# Side-chain swaps in a minibinder against SixA

A shallow mix of greasy side chains, exposed backbone and charged groups is an awkward surface to bind: a partner must cover the nonpolar parts without stranding the polar ones. The site studied here, on the phosphohistidine phosphatase SixA from Alteromonadaceae, presents all three kinds of chemistry, much of it on loops. The binder is a 67-residue minibinder with three helices. All structures and effects on binding are computed, and none is measured.

Target sequence: MRLFIMRHGEAEPYNTSDEARNLTIYGRSQAQQAGIWLKQEYDQIDMALVSPFVRAKQTLESIQQFVDVGRVEINTDITPCGNPSLVHDYVDVLLNEHSDVKSLLLVAHMPIVSFLLDEFCKSNQAALFGTASIFSVDYDVSISRGMPGSIFFPD

Starting binder: SEEEAKEILKKMKETYNKMRKEMDKKNKDEEKIGKLFDRLEELYGELKEVIGDEEAKKFIFFAGSNL

Each variant carries one swap and is compared with the parent sequence, the best design up to that point.

## R20G

Binder R20, on helix 1, lies against target F115 and forms a salt bridge with target D118. Seemingly, the R20G variant's predicted affinity is lower than that of the parent sequence. Glycine hardly reaches F115, the salt bridge goes and the binder shifts. Lost side-chain reach and a floppier helix may both contribute.

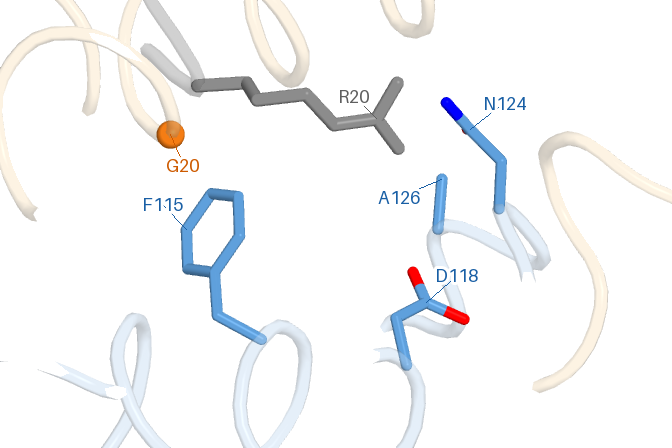
R20G near target F115 and D118, with the old side chain in gray, the new one in orange and target residues in blue. Throughout, dashed lines are the polar contacts of just the one model drawn; the text goes by what most predictions agree on, which may be fewer bonds.

## I33L

Binder I33, on helix 2, rests on target C81 and P111. On the matter of I33L, modelled binding suffers. Leucine only grazes both residues, suggesting that isoleucine's branch near the backbone fills this spot better.

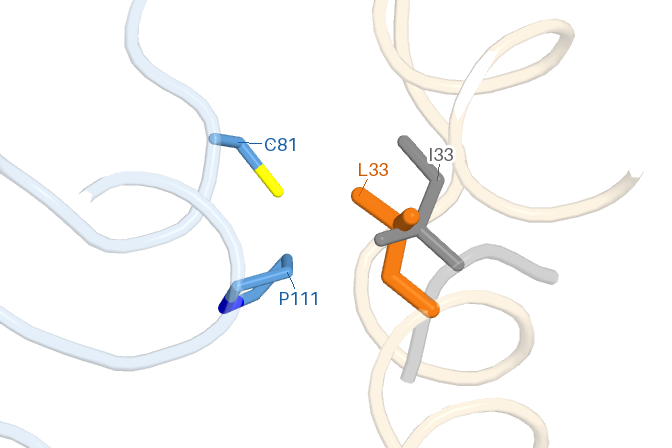
I33L with target C81 and P111.

## Y44F

Binder Y44, on helix 2, contacts target L128. Under Y44F, the interface is expected to become neither stronger nor weaker. Phenylalanine keeps the contact, so the hydroxyl appears dispensable. The parent sequence stays.

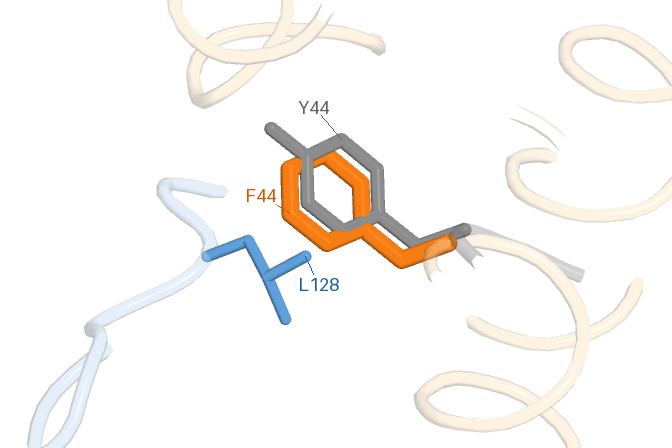
Y44F with target L128.

## Y16L

Binder Y16, on helix 1, hydrogen-bonds to target S114 and packs against S114, F115 and A126. The Y16L variant's predicted affinity is far lower. Leucine touches target F115, A126 and L128 but loses S114, and the binder repositions. Tyrosine probably anchors the helix by combining a broad ring with a hydrogen-bonding tip.

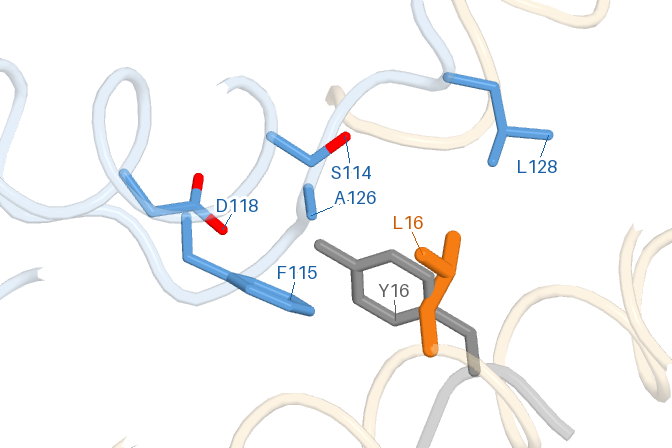
Y16L with target S114, F115, A126 and L128.

## E41W

Binder E41, on helix 2, forms a salt bridge with target R7. With E41W, computed binding suffers badly. Tryptophan merely brushes target R7 and F129, and binder Y16 loses its hydrogen bond to target S114. The ring apparently offers little to replace the charge pair.

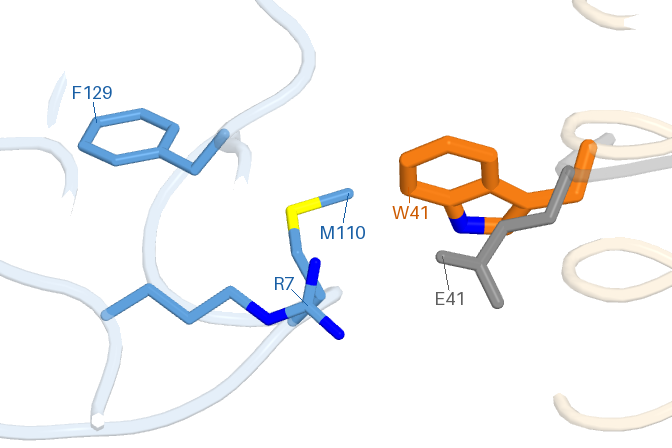
E41W with target R7 and F129.

## K28Q

Binder K28, in a loop, hydrogen-bonds to the backbone of target C81 and G82 and leans on C81. Under K28Q, the interface is expected to become much weaker. Glutamine retains the C81 contacts but misses G82. Lysine's long, charged arm may be better at engaging both backbone groups.

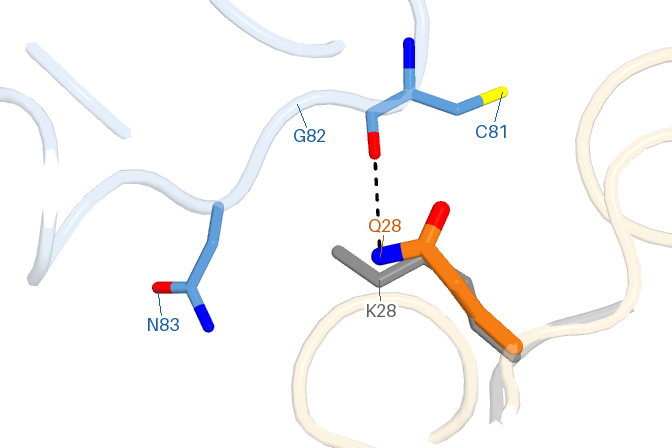
K28Q with target C81 and G82.

## R20K

Binder R20 spans target F115 and D118. The R20K variant's predicted affinity seems about the same, and the parent sequence stays. Lysine lies on F115 without the salt bridge, so that particular bond looks optional when the side chain remains long and positive.

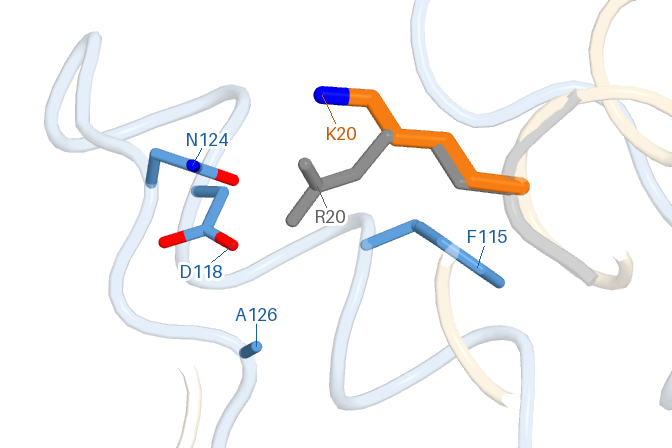
R20K with target F115 and D118.

## M23S

Binder M23, on helix 1, sits against target C81 and F115. For M23S, modelled binding suffers. Serine keeps only F115, and the binder shifts, breaking the salt bridge between its E41 and target R7. A small polar group probably leaves this nonpolar space underfilled.

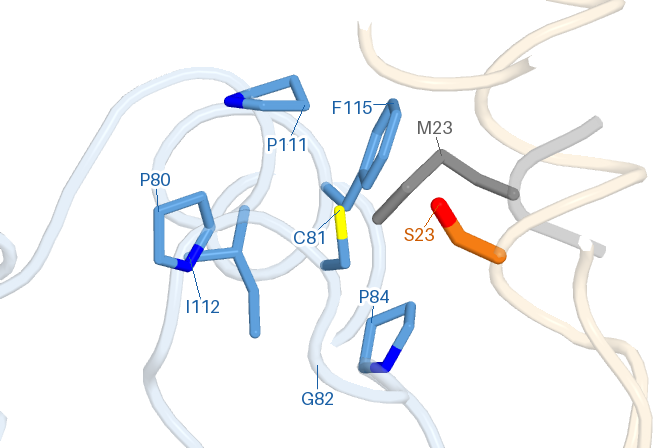
M23S with target C81 and F115.

## R20V

Binder R20 covers target F115 while pairing with target D118. Under R20V, the interface is expected to weaken. Valine still touches F115, so that contact alone seems insufficient. Taken with glycine and lysine, this points to a need for length, positive charge or helix compatibility, which these swaps do not separate.

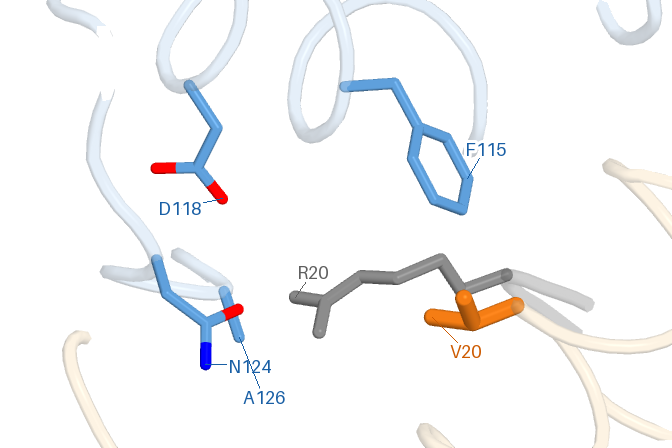
R20V with target F115 and D118.

## A63L

Binder A63, in the loop after helix 3, only grazes target Q125 and A126. The A63L variant's predicted affinity is higher, and it becomes the parent sequence. Leucine itself makes just a faint contact with Q125. Elsewhere, binder Y16 gains target L128 and binder F61 trades target Q125 for F153, while binder L40 and Y44 lose L128. The benefit may be indirect, as the contacts do not clearly explain it.

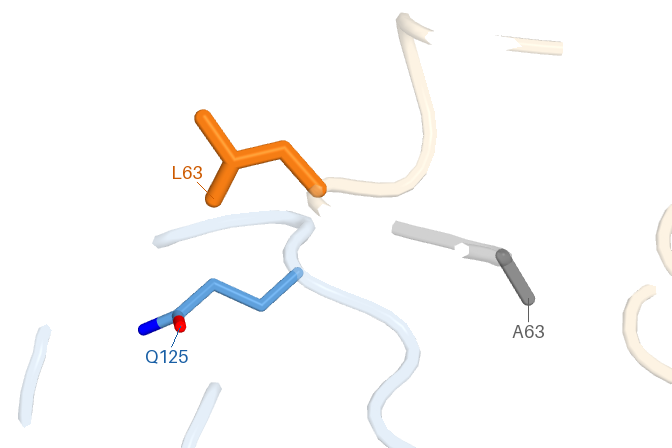
A63L with target Q125, the old binder laid onto the new pose.

## E41Q

Binder E41 still pairs with target R7. On the matter of E41Q, computed binding suffers. Glutamine is similar in size but neutral, and scarcely meets R7. A salt bridge from binder R20 to target D118 appears without making up the loss. Together with tryptophan, this suggests that the negative charge matters.

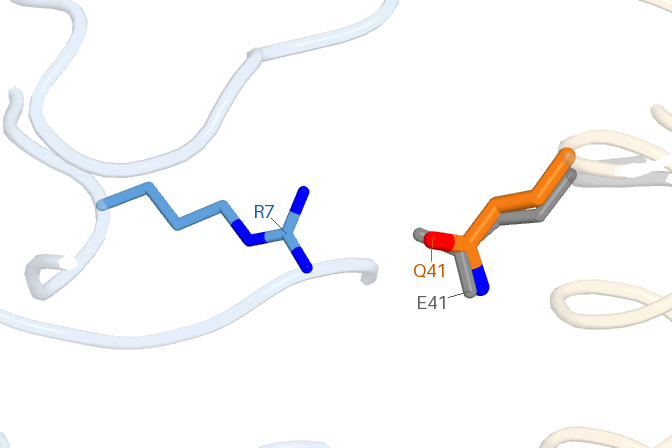
E41Q with target R7.

## E30Y

Binder E30, on helix 2, lies against target C81. Under E30Y, the interface is expected to become much weaker. Tyrosine keeps that contact, but binder M19 loses target F115 and binder I60 loses its backbone hydrogen bond to target L128. The bulky ring may disturb how the whole binder sits.

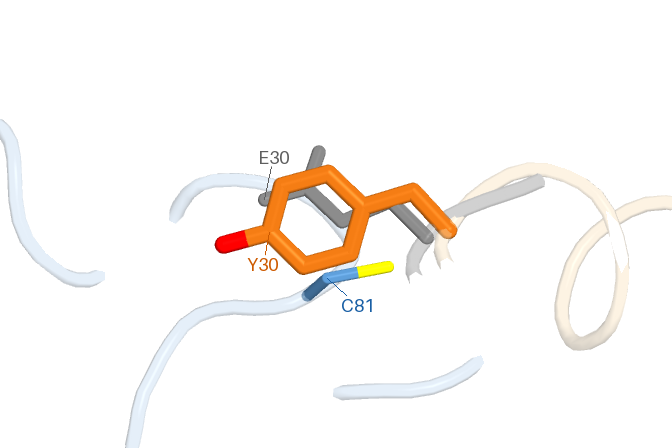
E30Y with target C81.

## I60L

Binder I60, on helix 3, makes a backbone-to-backbone hydrogen bond with target L128. The I60L variant's predicted affinity is essentially unchanged, so I60 stays. Leucine preserves the bond and adds packing on L128. The backbone probably does the main work here.

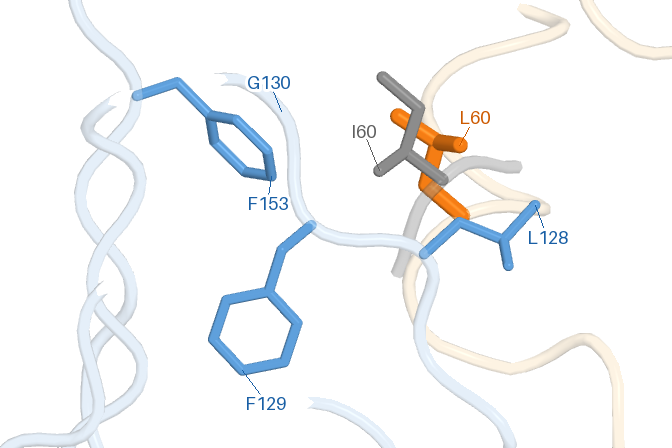
I60L with target L128 and F153.

## K28H

Binder K28 reaches the backbone of target C81 and G82. With K28H, modelled binding suffers, though less severely than with glutamine. Histidine likewise holds C81 and misses G82, supporting the idea that this target loop prefers a long, positive donor.

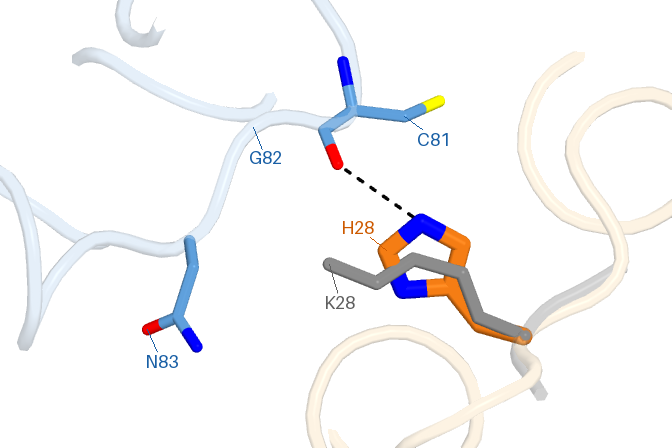
K28H with target C81 and G82.

## F61L

Binder F61, on helix 3, packs against target F135, I151 and F153. Under F61L, the interface is expected to become stronger, and this variant becomes the parent sequence, carrying A63L along. Leucine gives up I151 but keeps both rings and gains a backbone hydrogen bond to target Q125. Binder L40 also regains target L128. The smaller side chain may let this segment settle closer.

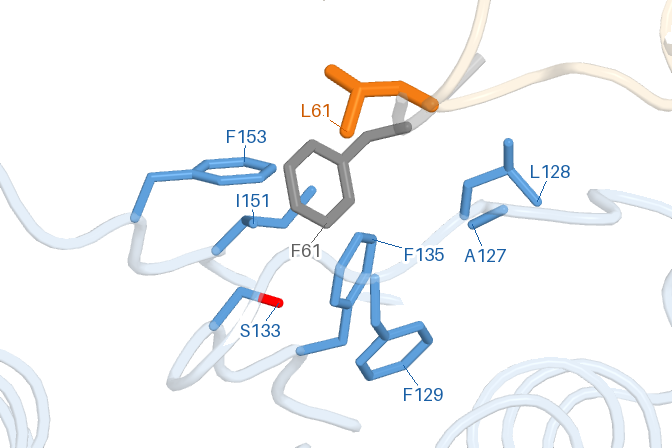
F61L with target F135, I151 and F153.

## M19L

Binder M19, on helix 1, touches target P111 and F115. The M19L variant's predicted affinity seems about the same, and M19 stays. Leucine keeps both contacts, although a few others change around the interface. Either nonpolar side chain appears adequate.

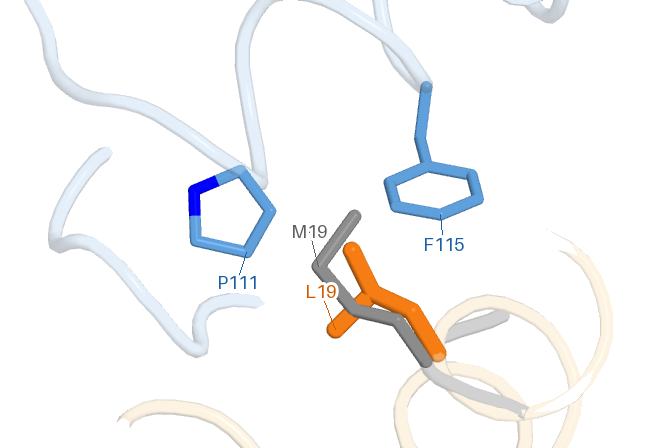
M19L with target P111 and F115.

## M23E

Binder M23 occupies the space beside target C81 and F115. For M23E, computed binding suffers severely. No reliable bound arrangement emerges, so new contacts cannot be assigned. Burying a charge here is plausibly costly, in keeping with the nonpolar preference suggested by serine.

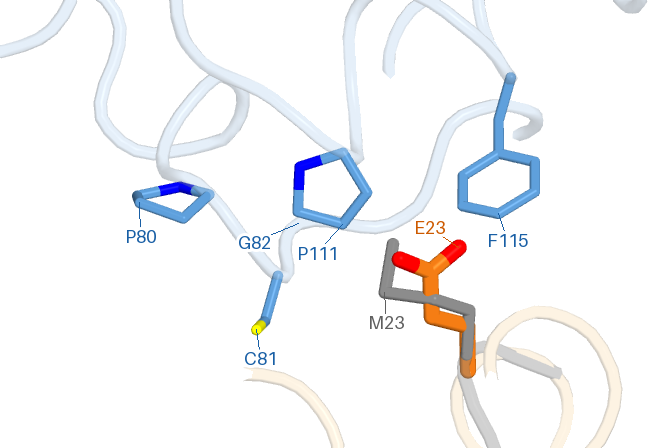
M23E with target C81, P111 and F115, the variant laid onto the earlier design's pose.

## L40A

Binder L40, on helix 2, rests on target L128. Under L40A, the interface is expected to become much weaker. Alanine hardly reaches L128, binder Y16 loses target S114, and binder F37 loses target R7. Leucine's bulk may support the surrounding interface, since its L128 contact alone comes and goes among parent sequences.

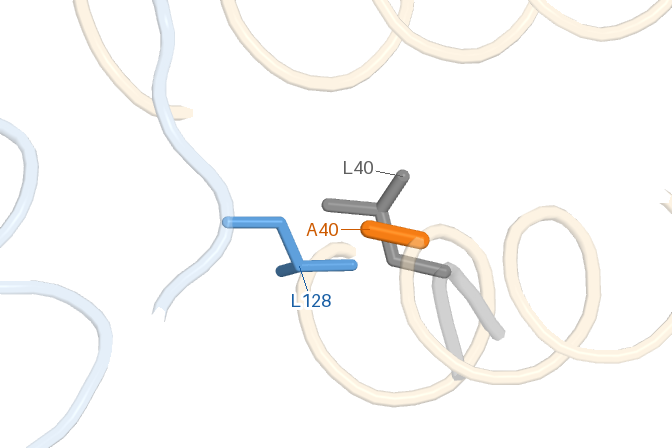
L40A with target L128.

## The resulting design

The best design overall carries F61L and A63L. It is predicted to bind better than the starting binder, with a confidently modelled interface.

Final binder: SEEEAKEILKKMKETYNKMRKEMDKKNKDEEKIGKLFDRLEELYGELKEVIGDEEAKKFILFLGSNL

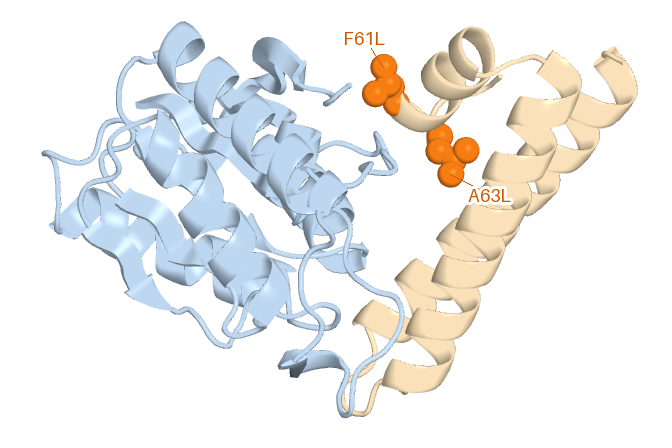
The final complex, with the target in pale blue, the binder in pale orange and the side chains that differ from the start as orange spheres.

## What the target wants

The predictions favor nonpolar cover over target C81, P111 and F115, supplied by methionine at binder position 23, isoleucine at 33, and methionine or leucine at 19. They also favor leucine at binder position 40, beside target L128.

Three polar anchors are favored around this core: binder Y16 to target S114, binder K28 to the backbone of target C81 and G82, and binder E41 to target R7. Binder position 20 does best with arginine or lysine lying over target F115.

Near the binder's C-terminus, the predictions favor leucine at 61 and 63. In the final model, binder L61 meets target F135 and F153, binder L63 meets target A126 and L128, and the nearby binder backbone hydrogen-bonds to target Q125 and L128. Binder positions 44 and 60 tolerate the conservative swaps tried.

The changes to avoid, by these predictions, are shrinking binder positions 16, 20 or 40, putting a small polar or acidic residue at 23, removing the charge at 28 or 41, moving the side-chain branch at 33, and placing a bulky ring at 30 or 41.